User: The site on this PH domain-containing protein mixes acidic side chains, a lysine, hydrophobic patches and exposed backbone. How can a nanobody cover the greasy parts while satisfying the polar groups it buries?

Target: MNDVTLMKDTIISYDLENISSEGAEAIVAYKNRIASKATINIYGETGKIIITYSFKKNIISVQEEIISYAPLLNEDSLMVIPISKISYFIDYKGHLKGEKGISYTDIFKNFIEIVPLNI

Starting nanobody: QVQLQESGGGLVQPGGSLRLSCAASGFTLSTKTAYWVRQAPEKGLEWVSTISLSRGFTYYKDSVKGRFTVSRDNAKNTLYLQMNSLKPEDAAQYYCATERDIDDPLVWYRGQGTQVTVSS

Folding the sequences together gives this model.
Amino acid sequence: MNDVTLMKDTIISYDLENISSEGAEAIVAYKNRIASKATINIYGETGKIIITYSFKKNIISVQEEIISYAPLLNEDSLMVIPISKISYFIDYKGHLKGEKGISYTDIFKNFIEIVPLNI
Amino acid sequence: QVQLQESGGGLVQPGGSLRLSCAASGFTLSTKTAYWVRQAPEKGLEWVSTISLSRGFTYYKDSVKGRFTVSRDNAKNTLYLQMNSLKPEDAAQYYCATERDIDDPLVWYRGQGTQVTVSS
Repeated sequence: MNDVTLMKDTIISYDLENISSEGAEAIVAYKNRIASKATINIYGETGKIIITYSFKKNIISVQEEIISYAPLLNEDSLMVIPISKISYFIDYKGHLKGEKGISYTDIFKNFIEIVPLNI
Repeated sequence: QVQLQESGGGLVQPGGSLRLSCAASGFTLSTKTAYWVRQAPEKGLEWVSTISLSRGFTYYKDSVKGRFTVSRDNAKNTLYLQMNSLKPEDAAQYYCATERDIDDPLVWYRGQGTQVTVSS
């Protein structure tokens, strides 16, 4: 066991199979071996869906953003244009909490099947 | 300071091959997700390929799968795009890019690009 390595902050990528034809990944930040935040990119030809999970004690705060790739607006950077953005909460079983009837990308079960919340 | 420098573009006939390089300085390339994107004249910016941070999973737009290969050489801090079976539709200015901050995916660093021209 390497206690020093297991207690440090780290960022790990995971391949999320079969979410889309062009692929999806999760980039997970662990703080002291516990997942604190995950950014999921679902790739598409002209843009992508970005889903961000912020892990709290009993609830997960979710931000979902659809973006498109913008023309070059700055000489040394690329800009992306947000098309839509929503925020909501789910529990650790992936069930929507609070507001009902929102349309969202429901991939939590696919995510938790591959991504450990404790490492 | 962060810099990305693309190279390897040029003129090639349909069916030909090119290998693009992107030298990174000012940061460690493997700590960031890296992208190849392209833009043809008077067209929008188009995602081509991604290589993920650390473990290096690769992703491709459907129309280049099987023809293009993204890779990273961590010792040289360099990203590559091997392009085989080039088609006229692949002609574009190609940019390598990386997100400025893992927590800020809306702003990317990019290089100045390298031109790929496909003509008979």

Reply: We can compare each round of changes with the baseline, the best design so far. All structures and binding effects here are computed, with no experimental test behind them. Numbering is sequential along each chain rather than by an antibody scheme, and residues are the binder's unless assigned to the target.

User: Rate V107W with W108T, in CDR3, as a change to binding.

Reply: V107 grazes target S77, L78 and M79, while W108 rests on target Y69 and L78 and pairs backbones with the latter. Very harmful, the predictions suggest. No reliable pose emerges, perhaps because threonine cannot replace the broad indole, though either change could be responsible.

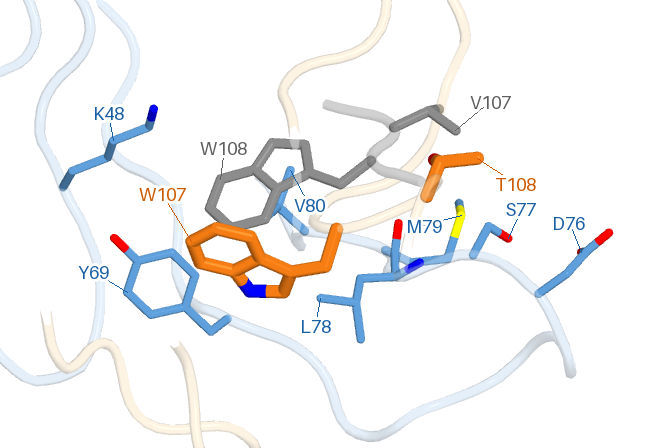
V107W and W108T overlaid on the earlier pose near target Y69 and L78, with old side chains gray, new ones orange and target residues blue. Only one of the repeated predictions is pictured each time, with dashes for its possible hydrogen bonds; some don't hold up in repeat predictions, and the text doesn't count them.

User: Is Y35R, in CDR1, deleterious to binding?

Reply: Y35 hydrogen-bonds to target K48. Yes, the change is predicted to be severely deleterious. The binder finds no convincing placement, plausibly because arginine brings positive charge up against that lysine.

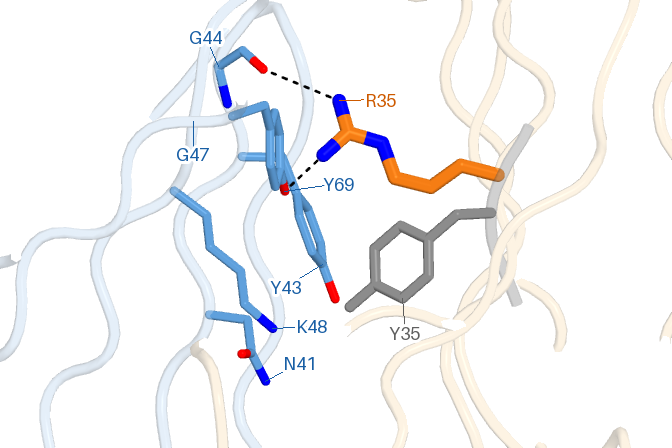
Y35R beside target Y43 and K48.

User: Do T50Y and F57K, in CDR2, reduce affinity?

Reply: T50 lies against target Y43, and F57 against target Y14 and D15. Yes, modelled affinity decreases. The pose becomes uncertain; crowding at 50 or lost aromatic packing at 57 could contribute.

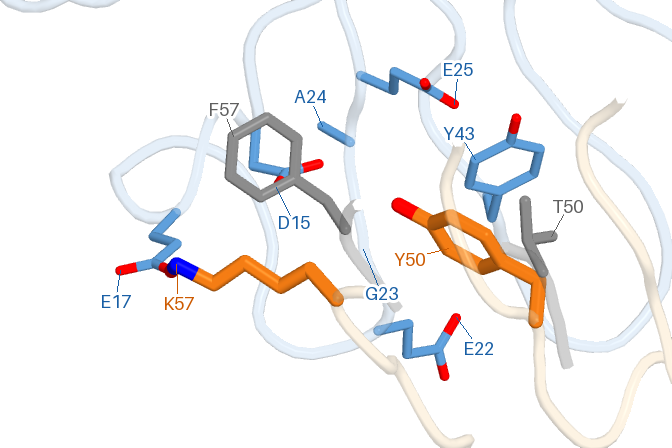
T50Y and F57K near target D15 and Y43.

User: How would you rate Y59E with Y109S?

Reply: Y59, in CDR2, nestles among target D15, G23, A24, E25 and Y43, hydrogen-bonding to D15 and the A24 backbone. Y109, in CDR3, only brushes target D76. The expected effect is very harmful. No dependable pose results, and a carboxylate among those acids is the likelier cause.

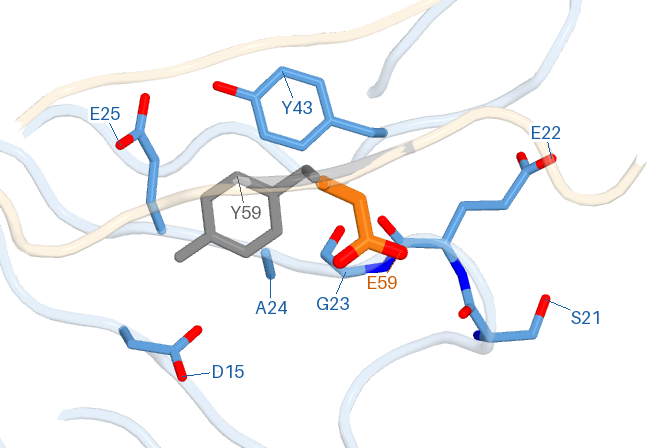
Y59E overlaid on the earlier pose near target D15 and E25.

User: Are L106Y and V107I deleterious?

Reply: In CDR3, L106 touches target I67 and V80 and pairs backbones with V80; V107 makes only glancing contact. No, they are predicted to be advantageous, and both enter the baseline. Y106 keeps the backbone bond, hydrogen-bonds to target E65 and meets target P82, although I102 loses target I11. I107 stays peripheral, so tyrosine's polar reach may explain the gain, but neither change is isolated.

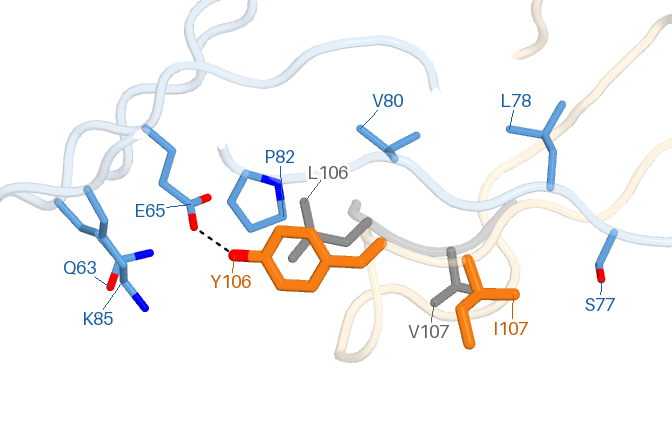
L106Y and V107I near target E65, V80 and P82.

User: Does S52K lower affinity?

Reply: S52, in CDR2, lightly touches target S13 and E25. Yes, computed affinity falls sharply. There is no trustworthy pose, suggesting that lysine is too long here despite the nearby acid.

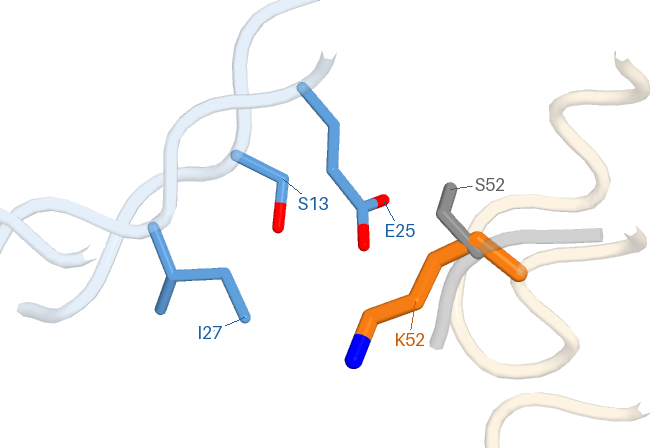
S52K beside target S13, E25 and I27.

User: Rate S52Y instead.

Reply: This replaces the same serine beside target S13 and E25. Very harmful, by prediction. The pose is again unresolved, and since tyrosine is uncharged, bulk looks like the shared problem.

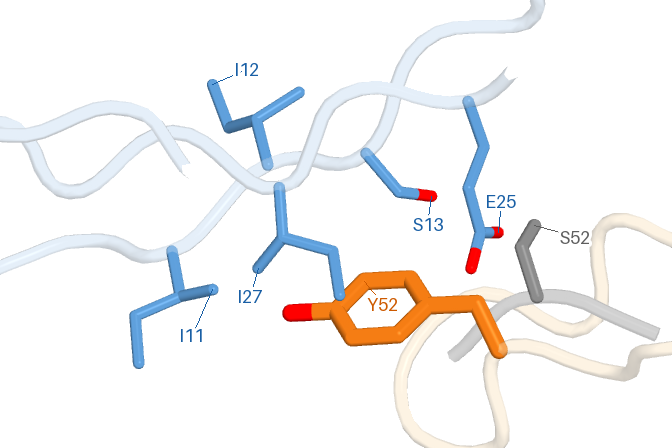
S52Y near target S13, E25 and I27.

User: Is A34M, in CDR1, deleterious?

Reply: A34 has no persistent target contact. No, the change is modelled as advantageous and joins the baseline. M34 also stays off the target, but Y35 now meets target Y43 and S52 hydrogen-bonds to target E25, while L53 loses its bond to target S13 and contact with target I27. Methionine may adjust the loops through internal packing.

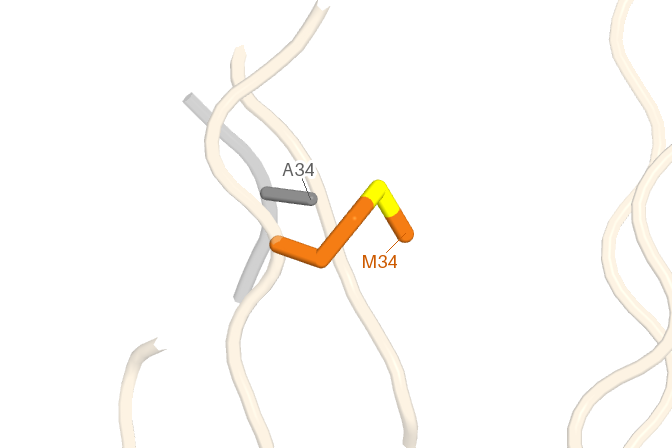
A34M, with no target residue close enough to draw.

User: Do Y59R and W108Q reduce affinity?

Reply: Y59 bonds to target D15 and A24, while W108 covers target Y69, L78 and V80. Yes, predicted affinity drops steeply. No credible pose remains, probably because flexible polar chains replace fitted rings, though the two effects cannot be separated.

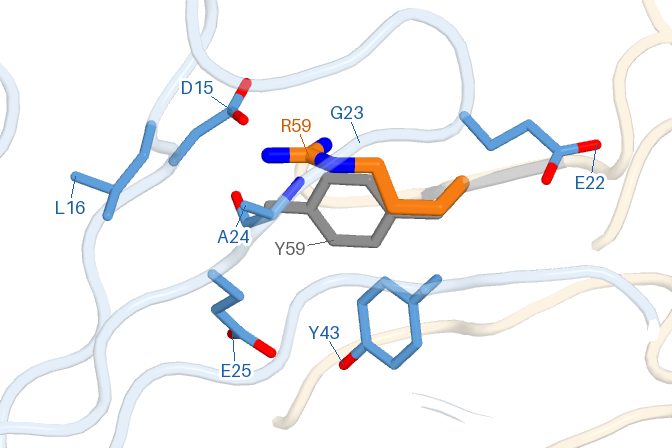
Y59R overlaid on the earlier pose near target D15, A24 and E25.

User: How do L53A and Y106T rate?

Reply: L53, in CDR2, now just skims target S13; Y106 engages target E65, V80 and P82. Beneficial, according to the predictions, so both carry forward. A53 makes no lasting contact, while T106 pairs backbones with target I81 and touches target I83. The backbone partner of W108 also moves from target L78 to M79. CDR3 may fit better in this shifted register, but the credit belongs to the pair.

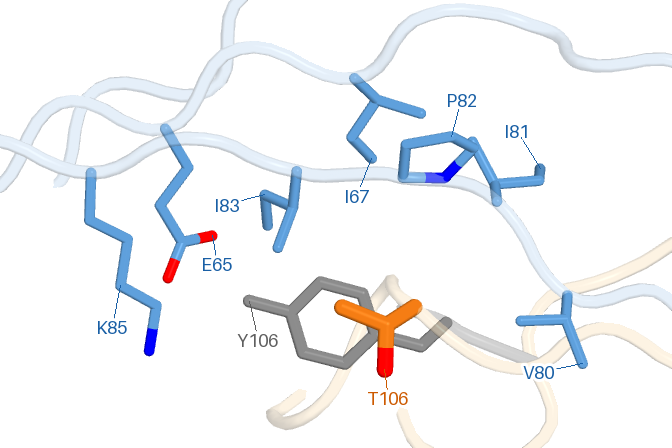
Y106T beside target V80, I81 and I83.

User: Is Y35P with S54T deleterious?

Reply: Y35 contacts target Y43 and K48, and S54, in CDR2, grazes target S13. Yes, the pair is expected to be strongly deleterious. Neither new residue holds a target contact, and framework W47 and Y95 lose packing against target E45 and L72, respectively. Proline seems the likelier culprit, removing both ring and hydroxyl while constraining the backbone.

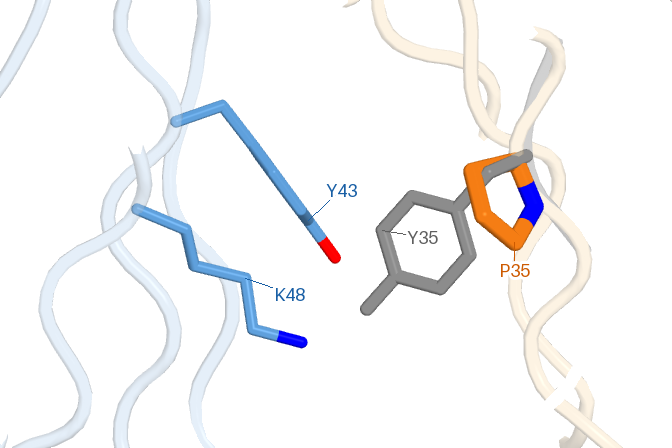
Y35P near target Y43 and K48.

User: Does W108L reduce affinity?

Reply: W108 spans target Y69, M79 and I81, with a backbone bond to M79. Yes, computed affinity decreases. L108 and T106 slip back to pairing with target L78 and V80, and E99 loses its salt bridge to target K48. Leucine is hydrophobic but apparently too small to hold the indole's arrangement.

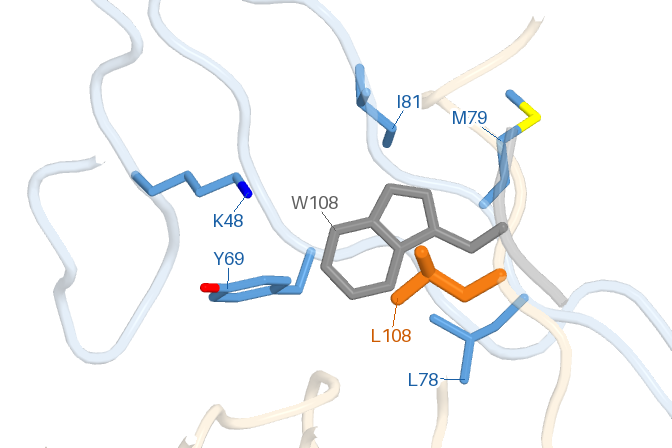
W108L among target Y69, L78, M79 and I81.

User: Rate Y59H as a change to binding.

Reply: Y59 reaches target D15 and the A24 backbone with hydrogen bonds. Very harmful, the models indicate. H59 bonds instead to the target E22 backbone and touches target Y43 and G44, and the pose shifts, bringing framework V37 onto target P71 and M79. The shorter ring probably cannot reach tyrosine's partners.

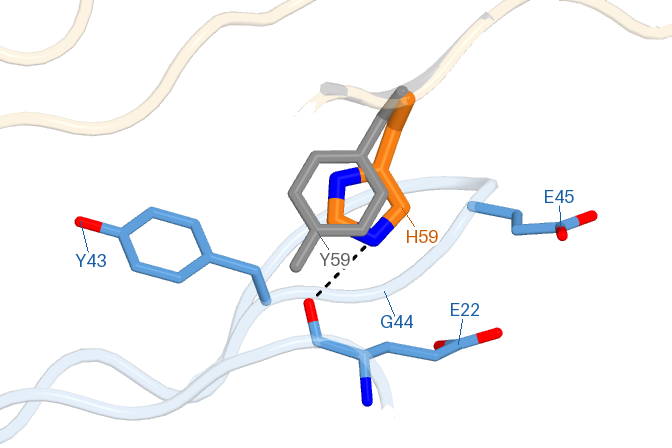
Y59H near target E22, Y43 and G44, with the old binder overlaid on the new pose.

User: Is D103T, in CDR3, deleterious?

Reply: D103 forms a salt bridge with target K37 in the starting design but has no stable contact in this baseline. No, the change is predicted to be neutral, and the baseline stands. T103 is likewise unengaged, which may explain the tolerance, although P105 picks up target I83.

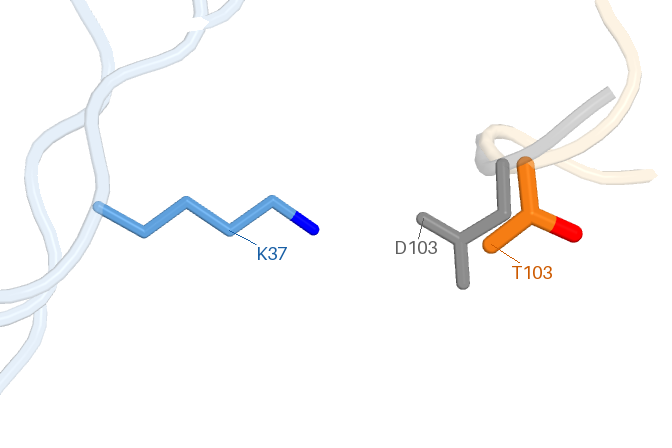
D103T near target K37.

User: Does E99Y weaken binding?

Reply: E99, in CDR3, makes the salt bridge to target K48. Yes, modelled affinity falls greatly. Y99 still touches and hydrogen-bonds to that lysine, while framework L45 loses target L72. A neutral hydroxyl appears to be a poor substitute for an opposite charge.

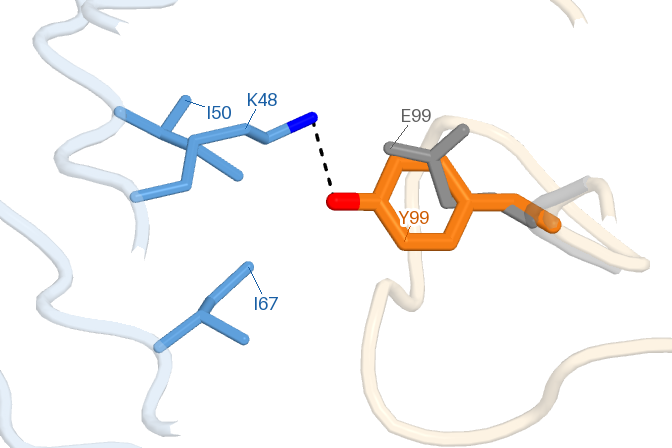
E99Y beside target K48, I50 and I67.

User: How does R55L, in CDR2, rate?

Reply: R55 leans on target S13 and hydrogen-bonds to its backbone. Neutral is the prediction, so the baseline keeps arginine. L55 only brushes that serine, and P105 gains target I83. The lost bond presumably contributes little.

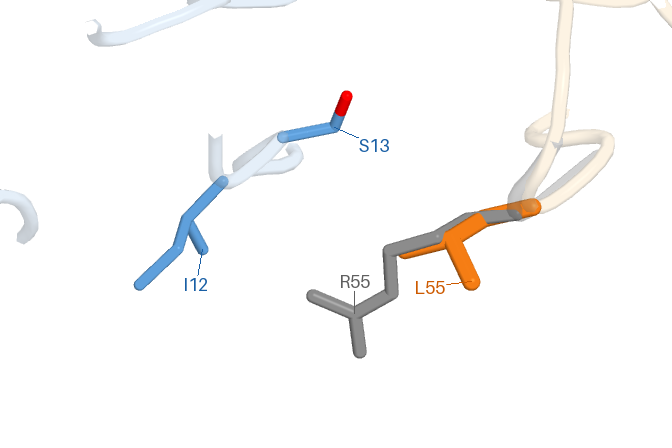
R55L near target I12 and S13.

User: Are S52R and Y59H deleterious together?

Reply: S52 hydrogen-bonds to target E25, and Y59 to target D15 and A24. Yes, severely so in the predictions. No clear pose forms, consistent with both crowding at 52 and insufficient reach at 59.

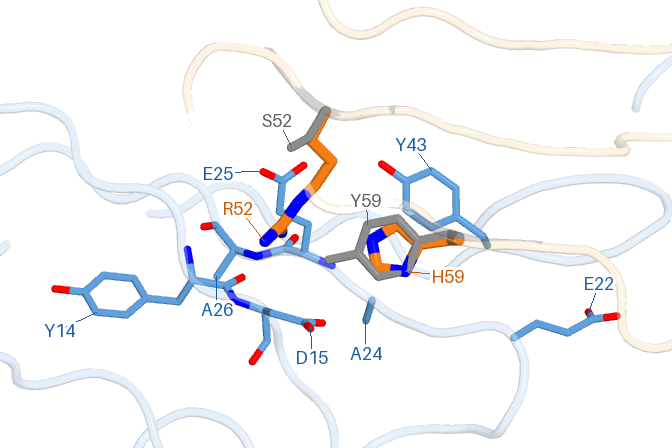
S52R and Y59H overlaid on the earlier pose near target D15, A24 and E25.

User: Do Y59V and A97L reduce affinity?

Reply: Y59 fills the space by target D15, A24 and Y43, while A97, in CDR3, scarcely meets target M79. Yes, expected affinity drops sharply. The binder has no reliable placement. Valine lacks the ring and hydroxyl, and leucine may add crowding.

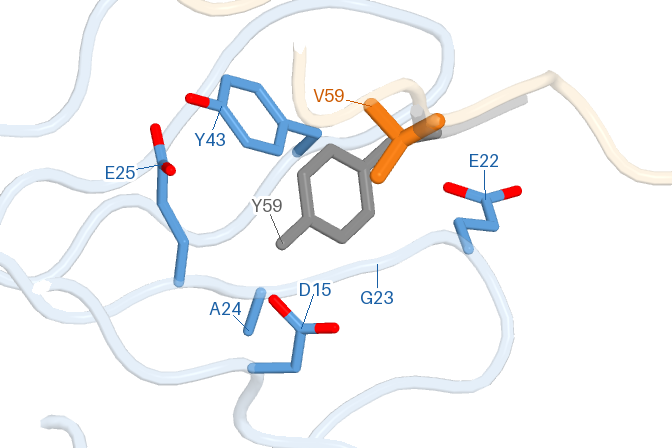
Y59V among target D15, A24 and Y43.

User: Rate Y59N with A97M.

Reply: Y59 has the same bonds to target D15 and A24, and A97 the same light contact with target M79. Very harmful, as modelled. The pose is undetermined. Asparagine can hydrogen-bond but probably falls short of those partners; methionine's own effect is unknown.

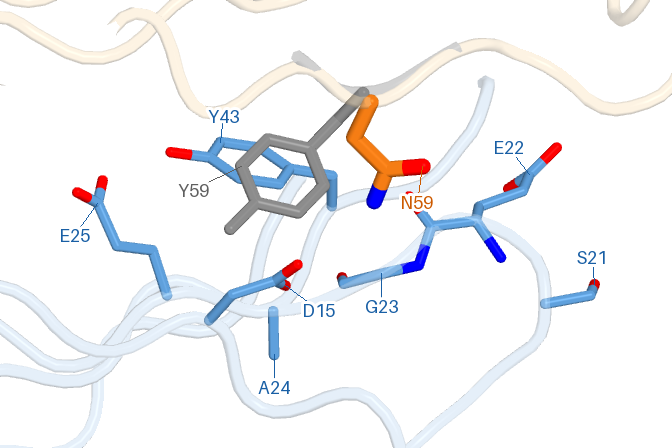
Y59N overlaid on the earlier pose near target D15, A24 and Y43.

User: Which design comes out best overall?

Reply: The baseline carrying A34M, L53A, L106T and V107I, with position 106 reached by way of tyrosine. It is predicted to bind far better than the start, and its interface is modelled with confidence.

Final nanobody: QVQLQESGGGLVQPGGSLRLSCAASGFTLSTKTMYWVRQAPEKGLEWVSTISASRGFTYYKDSVKGRFTVSRDNAKNTLYLQMNSLKPEDAAQYYCATERDIDDPTIWYRGQGTQVTVSS

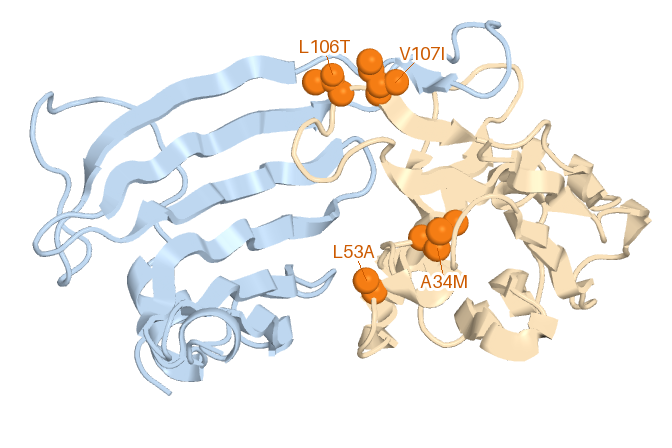
The final complex, with the target pale blue, the binder pale orange and side chains that differ from the start as orange spheres.

User: What does this target want from a binder?

Reply: The predictions favor tyrosine at 59, reaching target D15 and the A24 backbone, and tyrosine at 35 with an acid at 99 to satisfy target K48. They favor a small hydrogen-bonding residue at 52 facing target E25, and a broad aromatic at 108 over target Y69, M79 and I81.

CDR3 pairs with the target backbone through 106, 108 and neighboring framework R110. The preferred combination has threonine at 106, isoleucine at 107 and alanine at 53, though none is assessed alone, and methionine at 34 seems to help indirectly. Framework L45, W47 and K61 also line the interface but are never varied.

Positions 55 and 103 look tolerant. The predictions argue against bulk at 52, losing the charge at 99, and replacing the aromatics at 35, 59 or 108, even where a new charge appears to complement the surface.